The chemical problem here is a mixed surface: an exposed strand edge whose backbone can still form hydrogen bonds, greasy side chains beside it, and charges of both signs around them. The target is the citrate lyase acyl carrier protein from Spirochaetota, and the binder is a nanobody. No laboratory measurements stand behind what follows; structures and binding effects alike are computational predictions.

Target sequence: MEFIKSEAGSLESSDCLVSVEPSENFILEIVSTVDKQFHELIINDIKSTIEKFKNQHGISELPLKVKIEDRGALSFALKARVMTALSRSIKR

Starting binder sequence: QVQLQESGGGLVQAGGSLRLSCVASGRISSTARMVWFRQAPGKERKFVAAIRLDILIYAESVKGRFTISRDNAKNTVHLQMNSLKPEDTAVYYCHSYDPETGPKYWGKGTQVTVSS

Co-folded model of the target and the binder:
């Protein structure tokens, strides 16, 4: 399966911008404006979404860099943006 | 018990670069989160960057200027600080913890001073 660069979301307040690009190894990079105490929740939301995407497409290795620039997105928005960016990264 | 020792701080002019290192004196789990915090005089300690496995987190204020990395073979975490600003002046602390199991360690800090 081949991947291309993609994006979803925005840098508007209460949103997040998710960028995906091909990479040799999986990397998750987060830029956040929320307090440290919320970092684990954000990470768990992102990881669960990535696992769902991998399961839906039968992928065991994800050669992508996923970058999230968070502006305080609610959990449902964060998950939706991550899934959309990942889906857009599939070369058709 | 693990002790963390920061190094690489100092005085640098705005626009300059510094590379901080944090060496652990004992075994730290490969899954532990390694974190840099900074504290300016009279201010609260603030999150700068963290690394755990393949997950990197940055504060917005350092995005694009700082890079965190980890050398498991040398039991060391680095913070490459580029395009330094006077606002980056602080004591930088290395912190280690495992979100699941709990032991937490703090370094003694290294001073970074950025002059205009």
């Amino acid at each position: 399966m081949e991947f291309i660069k993609s994006e979803a979301g925005s840098l508007e307040s209460s949103d997040c911008l998710v960028s995906v690009e091909p990479s040799e190894n999986f990397i998750l990079e987060i830029v956040s404006t929320v307090d440290k105490q919320f970092h684990e929740l954000i990470i768990n939301d992102i990881k669960s979404t990535i696992e769902k995407f991998k399961n839906q497409h039968g992928i065991s290795e994800l050669p992508l860099k996923v970058k999230i620039e968070d502006r305080g997105a609610l959990s449902f928005a964060l998950k939706a943006r991550v899934m959309t960016a990942l889906s857009r990264s599939i070369k058709r | 018990q693990v002790q963390l020792q920061e190094s690489g701080g100092g005085l640098v002019q705005a626009g300059g670069s510094l590379r901080l290192s944090c060496v652990a004196s004992g075994r730290i789990s490969s899954t532990a989160r390694m974190v840099w915090f900074r504290q300016a005089p009279g201010k609260e300690r603030k999150f700068v960057a963290a690394i755990r496995l393949d997950i990197l987190i940055y504060a917005e204020s350092v995005k694009g200027r700082f890079t965190i990395s980890r050398d498991n073979a040398k039991n060391t975490v680095h913070l490459q600080m580029n395009s330094l600003k006077p606002e980056d002046t602080a004591v930088y602390y290395c912190h280690s913890y495992d979100p699941e199991t709990g032991p937490k360690y703090w370094g003694k800090g290294t001073q970074v001073t950025v002059s205009s």

Residues are numbered sequentially along each chain. On the target, the strand I27 to S32 offers backbone plus the side chains of L28 and I30. A neighboring helix presents K36, H39, E40, I43 and K47, while K67, E69 and R71 add more charge. In the starting model, binder CDR2 pairs with the strand: D54, L56 and Y58 form backbone-to-backbone hydrogen bonds, and I55 and I57 cover L28, I30 and I43. Binder R33 in CDR1 forms a salt bridge with target E40, whereas binder R52 sits near target K47, a like charge. Binder E60 and K63 pair with target R71 and E69. This design is the first incumbent.

Problem: Do the paired replacements R33H (CDR1) and Y97F (CDR3) weaken or strengthen binding to the target?

Solution: Weaken, by a large predicted margin; the incumbent stays. R33 held a salt bridge with target E40, and Y97 touched E40 only lightly. The variant's modelled placement is too uncertain to read new contacts. Histidine is mostly uncharged at neutral pH, so a poorer partner for E40 is one possible reason, though the two replacements can't be separated.

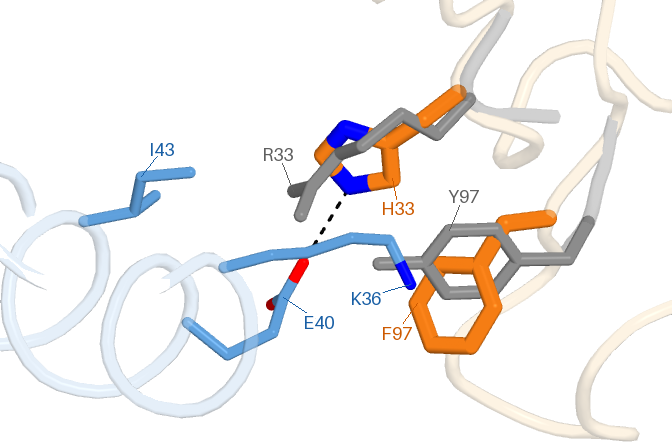
R33H and Y97F near target K36, E40 and I43, with old side chains gray, new ones orange and target residues blue. Each close-up shows one of several predicted models, with close polar atoms joined by dashes; a bond that most other predictions lack is treated as absent in the text.

Problem: Rate R33V, I55L and Y58F, made together across CDR1 and CDR2: helpful, harmful or neutral?

Solution: Harmful, with a large predicted loss; nothing is carried forward. R33 bridged E40, I55 covered L28 and I43, and Y58 lay against E29 while its backbone bonded to I30 and S32. No reliable pose shows what replaces these. Valine can't carry arginine's charge, which may contribute, but the blame remains shared.

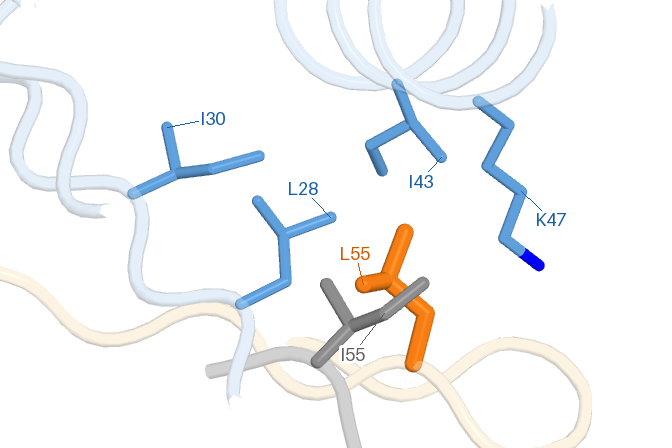
I55L beside target L28, I30, I43 and K47.

Problem: Is it correct to say that the Y58L variant, altered in CDR2, outperforms the incumbent in predicted binding?

Solution: Incorrect; it is predicted to underperform, and the incumbent stays. Y58 packs against target E29 and makes backbone hydrogen bonds with I30 and S32. The new pose is unreliable, so the fate of those contacts is unknown. Here the replacement stands alone, so the loss belongs to it; leucine lacks tyrosine's aromatic ring and hydroxyl, a plausible cause.

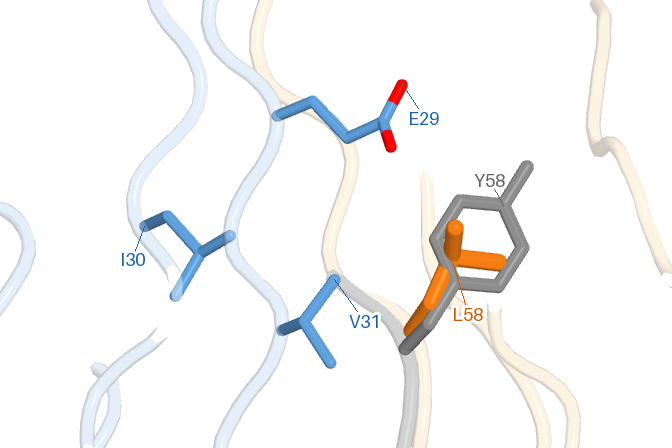
Y58L beside target E29, I30 and V31.

Problem: Would L56R, in the middle of CDR2, strengthen how the binder grips the target?

Solution: No, the grip is predicted to weaken greatly, and L56 remains. Its backbone bonds to L28 and I30, and its side chain rests on E29. The variant has no dependable pose. Arginine's charge is opposite to that of E29, yet that attraction evidently doesn't rescue the design; a long charged chain may simply suit this spot poorly.

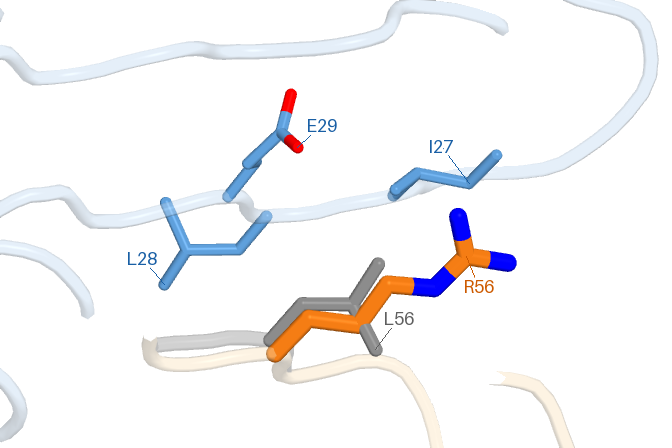
L56R beside target I27, L28 and E29.

Problem: Does V35Q, in CDR1, render the binder less effective at binding the target?

Solution: No, more effective, by prediction, so Q35 is carried forward in a new incumbent. Neither valine nor glutamine steadily touches the target. The visible change is nearby: binder R33 gains a hydrogen bond to target H39. The benefit may therefore be indirect, but the contacts don't show how the polar side chain produces it.

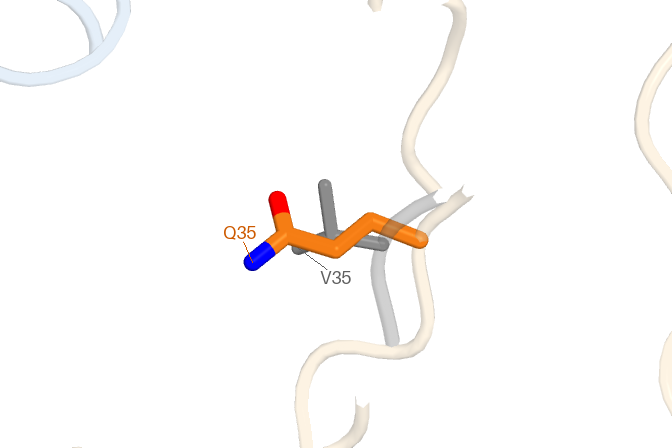
V35Q, with no target residue close enough to be drawn.

Problem: Do D54T, I57L and Y58S, all in CDR2, together weaken or strengthen binding to the target?

Solution: Weaken, according to the prediction; the Q35 design stays. T54 keeps its contact with F26 and backbone bond to L28, and L57 still covers I30 and H39. S58 keeps the backbone bonds to I30 and S32 but loses the packing on E29, while I55 gains contact with K47. Serine's small size may explain the lost packing, though not necessarily the whole result.

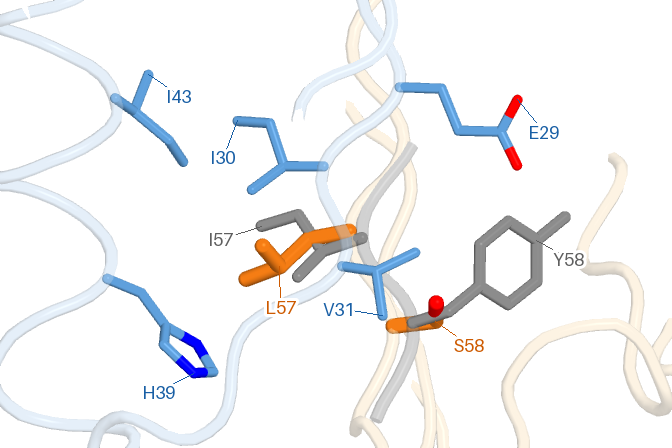
I57L and Y58S beside target E29, I30, V31, H39 and I43.

Problem: Rate the CDR2 pair L56M and Y58I: helpful, harmful or neutral?

Solution: Harmful, with a large predicted drop, so neither is kept. Both positions retain their backbone hydrogen bonds, to L28 and I30 from position 56 and to I30 and S32 from position 58. What disappears is side-chain packing on E29, from both. Intact strand pairing is thus not enough here, and the lost packing may matter, though the pair can't be untangled.

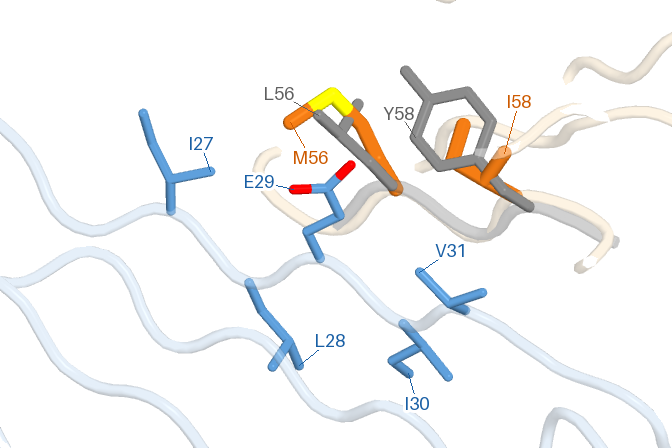
L56M and Y58I beside target I27, L28, E29, I30 and V31.

Problem: Is it correct to say that the variant with S29P and R33M in CDR1 and P99Y in CDR3 outperforms the incumbent in predicted binding?

Solution: Correct; it is predicted to do better, and all three join Q35 in the new incumbent. R33 gives up its salt bridge with E40 and hydrogen bond to H39; M33 only grazes E40 and I43. Positions 29 and 99 have no steady target contact before or after. Elsewhere, R52 now bridges E40, Y97 hydrogen-bonds to E40, and I57 reaches I43. Uncharged M33 may leave E40 free for R52, but no single replacement earns the credit.

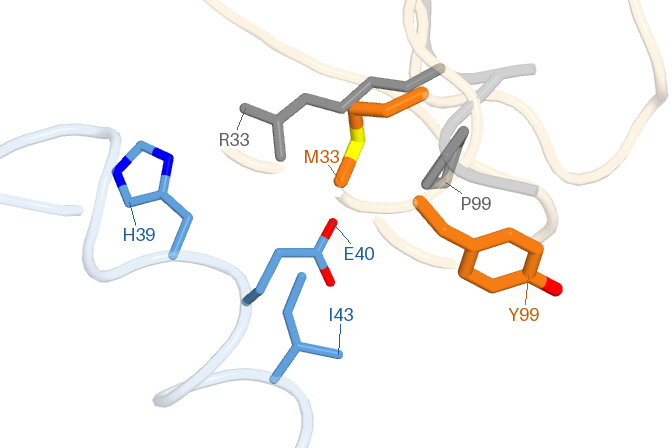
R33M and P99Y, with target H39, E40 and I43.

Problem: Would A59L in CDR2 with E100R in CDR3 strengthen how the binder grips the target?

Solution: No, the predicted grip weakens, and the incumbent stays. L59 touches S32 as lightly as A59 did, and R100 loses E100's slight contact with E40. Meanwhile K63 exchanges its salt bridge with E69 for one with E29 and moves away from like-charged R71. This reshuffling doesn't clearly explain the loss or assign it to either replacement.

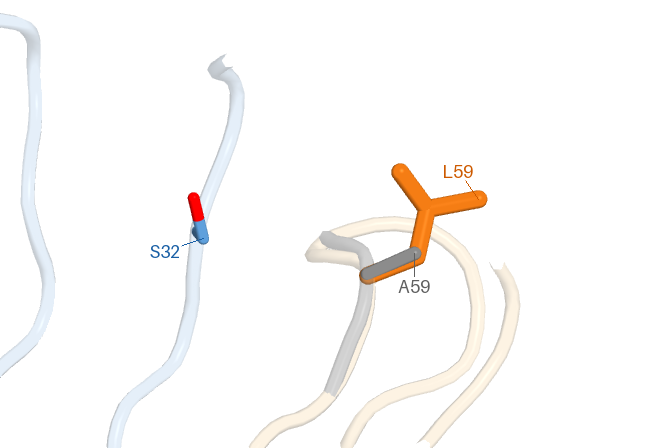
A59L beside target S32.

Problem: Does combining D54M, I57Y and Y97N render the binder less effective at binding the target?

Solution: Yes, far less effective, by prediction; none is retained. D54 contacted F26 and paired through its backbone with L28, I57 covered I30, H39 and I43, and Y97 bonded to and packed on E40. The new arrangement can't be read with confidence. Tyrosine's bulk may fit poorly in isoleucine's place, but three changes share the result.

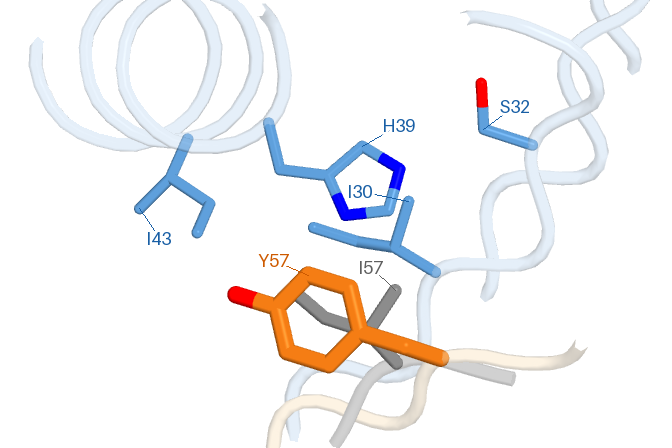
I57Y beside target I30, S32, H39 and I43.

Problem: Does L56I, a small change of shape in CDR2, weaken or strengthen binding to the target?

Solution: Weaken, and greatly, in the prediction; L56 stays. Yet I56 preserves the backbone bonds to L28 and I30 and the packing on E29. The listed loss is elsewhere: Y97 no longer hydrogen-bonds to E40. That may contribute, but the contacts hardly account for so large an effect.

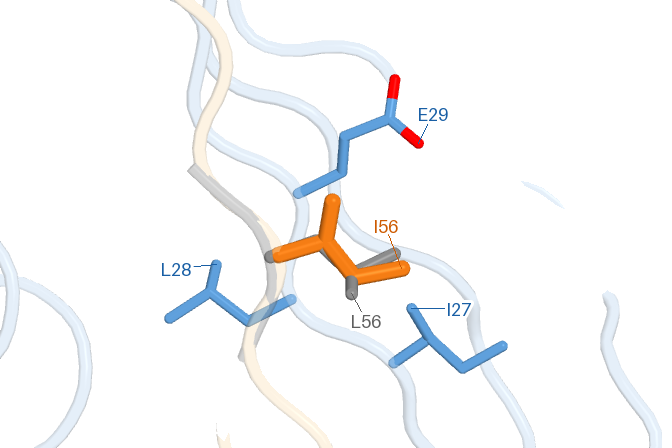
L56I beside target I27, L28 and E29.

Problem: Rate D54I and I55P in CDR2 with Y97S in CDR3: helpful, harmful or neutral?

Solution: Harmful, with a large predicted loss, and the incumbent is unchanged. D54 had F26 and a backbone bond to L28, I55 covered L28 and I43, and Y97 engaged E40. The replacement pose is too uncertain to compare. Proline's rigid backbone may disturb this strand-pairing stretch, but the result belongs to the trio.

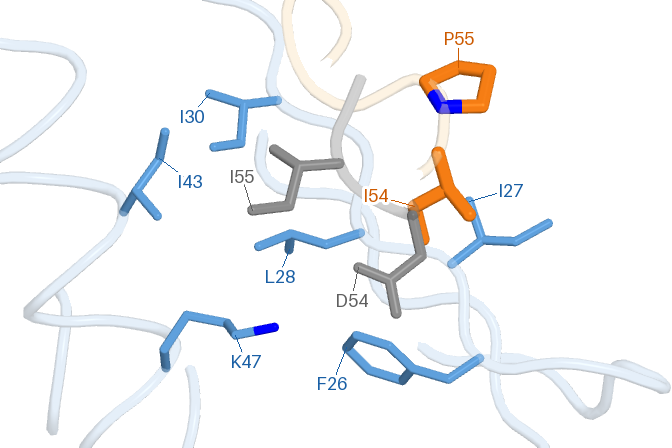
D54I and I55P, laid onto the earlier design's pose, near target F26, I27, L28, I30, I43 and K47.

Problem: Is it correct to say that the CDR2 variant L56V, I57L and Y58K outperforms the incumbent in predicted binding?

Solution: Incorrect; it is predicted to fall far behind, and the incumbent stays. The original trio joined backbone bonds to L28, I30 and S32 with packing on E29, I30, H39 and I43. Without a trustworthy new pose, the surviving contacts are unknown. Replacing Y58 with lysine removes an aromatic ring, a possible contributor among three.

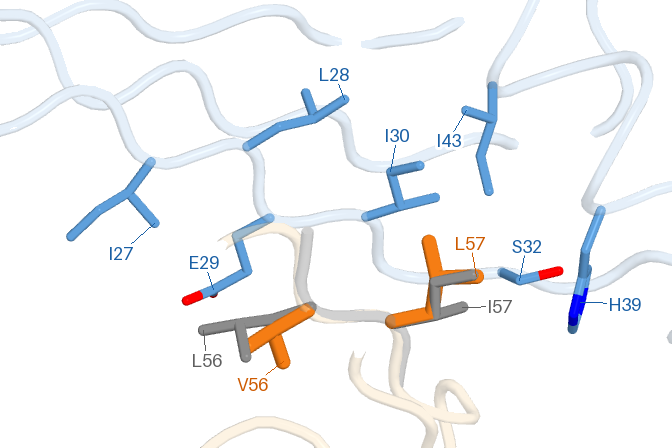
L56V and I57L, laid onto the earlier design's pose, near target I27, L28, E29, I30, S32, H39 and I43.

Problem: Would E100H, in CDR3, strengthen how the binder grips the target?

Solution: No, it is predicted to weaken binding, so E100 remains. E100 only brushes target E40, and H100 has no steady contact, while neighboring Y99 now packs on E40. Removing one acid from near another might have been expected to help. The contacts don't explain why it doesn't.

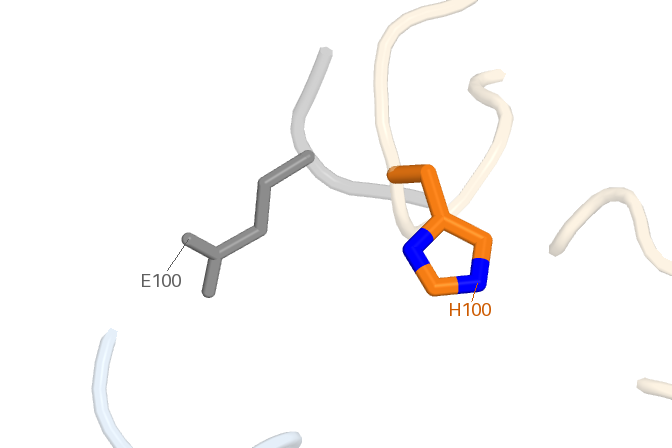
E100H, with the old binder laid onto the new pose and no target residue close enough to be drawn.

Problem: Does L56F, in CDR2, render the binder less effective at binding the target?

Solution: No; it is predicted to be about equally effective, and without a gain the incumbent keeps L56. F56 maintains the backbone bonds to L28 and I30 and the packing on E29, and adds contact with I27. A larger nonpolar ring seems tolerated here, but the extra contact brings no clear predicted benefit.

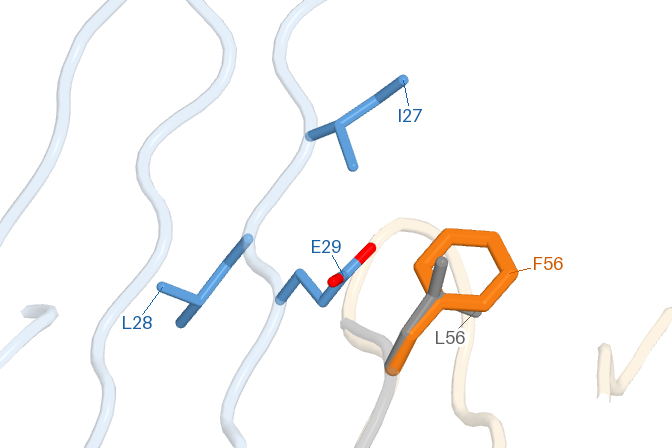
L56F beside target I27, L28 and E29.

Problem: Does R52H, at the start of CDR2, weaken or strengthen binding to the target?

Solution: Weaken, by a large predicted margin; R52 stays. In the incumbent it forms the salt bridge with E40. The variant's pose is unreliable, but histidine, mostly neutral at ordinary pH, is a weaker charge partner for an acid. That is a reasonable inference for this single replacement.

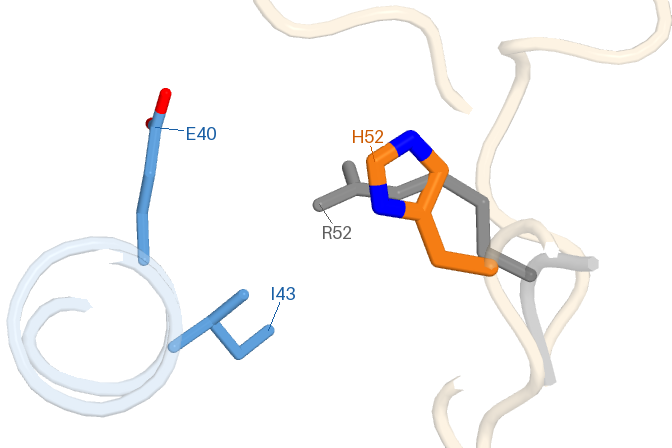
R52H beside target E40 and I43.

Problem: Rate D54G, in CDR2: helpful, harmful or neutral?

Solution: Harmful, by prediction, and D54 is kept. G54 retains the backbone bond to L28 but loses the packing on F26, since glycine has no side chain to offer. K63 also moves away from like-charged R71, which should hardly hurt. The missing side-chain contact is therefore the likelier cause.

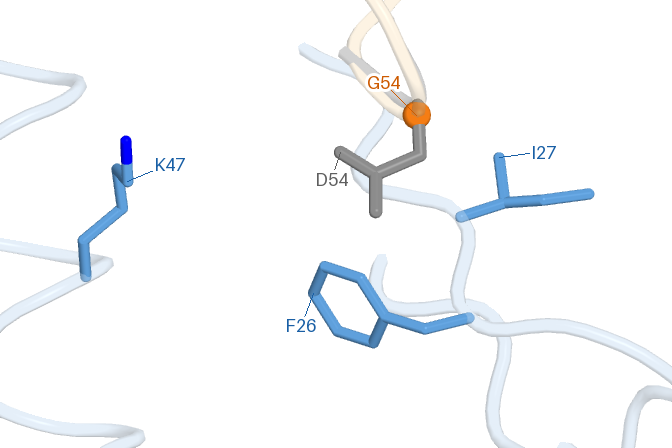
D54G beside target F26, I27 and K47.

Problem: Is it correct to say that A59F in CDR2 with Y99R in CDR3 outperforms the incumbent in predicted binding?

Solution: Correct; it is predicted to do better, and both replacements are carried forward. A59 merely skimmed S32, whereas F59 packs on S32 and T33. Neither Y99 nor R99 has steady target contact. The larger aromatic surface may help, but the contribution of R99 remains unresolved.

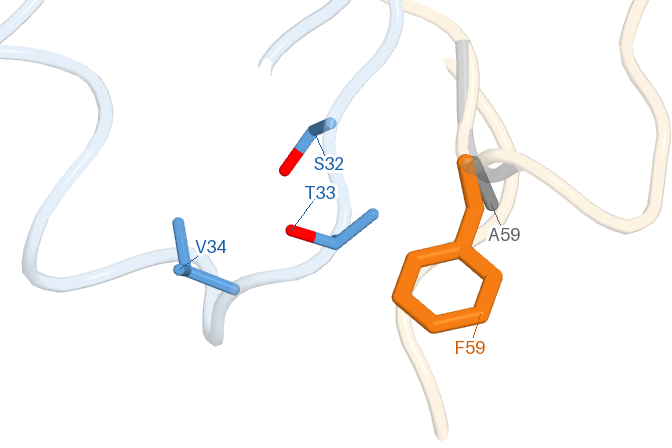
A59F beside target S32, T33 and V34.

This last incumbent is the best design overall, predicted to be far better than the start. It carries S29P, R33M, V35Q, A59F and, at position 99, arginine in place of the original proline.

Final binder sequence: QVQLQESGGGLVQAGGSLRLSCVASGRIPSTAMMQWFRQAPGKERKFVAAIRLDILIYFESVKGRFTISRDNAKNTVHLQMNSLKPEDTAVYYCHSYDRETGPKYWGKGTQVTVSS

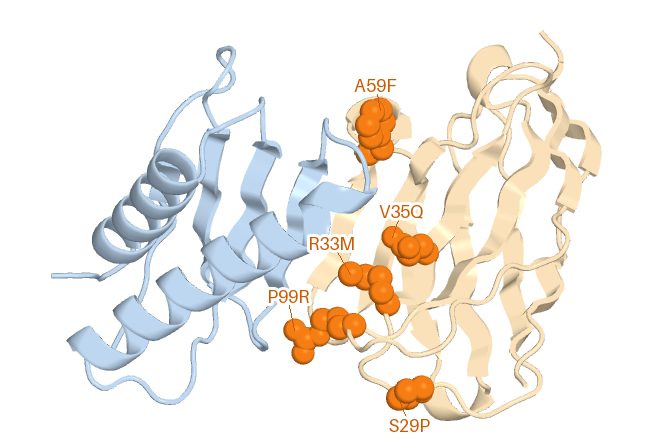
The whole final complex, with the target pale blue, the binder pale orange and side chains that differ from the start shown as orange spheres.

What does this target want from a binder? The predictions favor a CDR2 that pairs with the strand through its backbone and also places suitable side chains over it. Position 56 favors leucine, with phenylalanine about equal; arginine and isoleucine fare far worse alone, and methionine and valine appear only in losing combinations. Position 58 favors tyrosine: leucine loses alone, and every other replacement there loses in company. Position 54 favors aspartate over glycine, keeping a side chain against F26. Isoleucines at 55 and 57 cover the greasy patch of L28, I30 and I43; their replacements were tested only in groups, all of which lost.

For charge, the predictions favor arginine at 52 facing E40, with Y97 adding a hydrogen bond there. Position 33 need not be charged once R52 takes that role. In the final model, E60 and K63 pair with R71 and E69, though neither was varied. At position 59, phenylalanine is promising and leucine is not, but both were tested with a CDR3 change. E100 is best left alone, for reasons the contacts don't reveal, and Q35 helps without touching the target. Above all, avoid judging a replacement by its backbone bonds alone: several variants keep them and are still predicted to bind less well.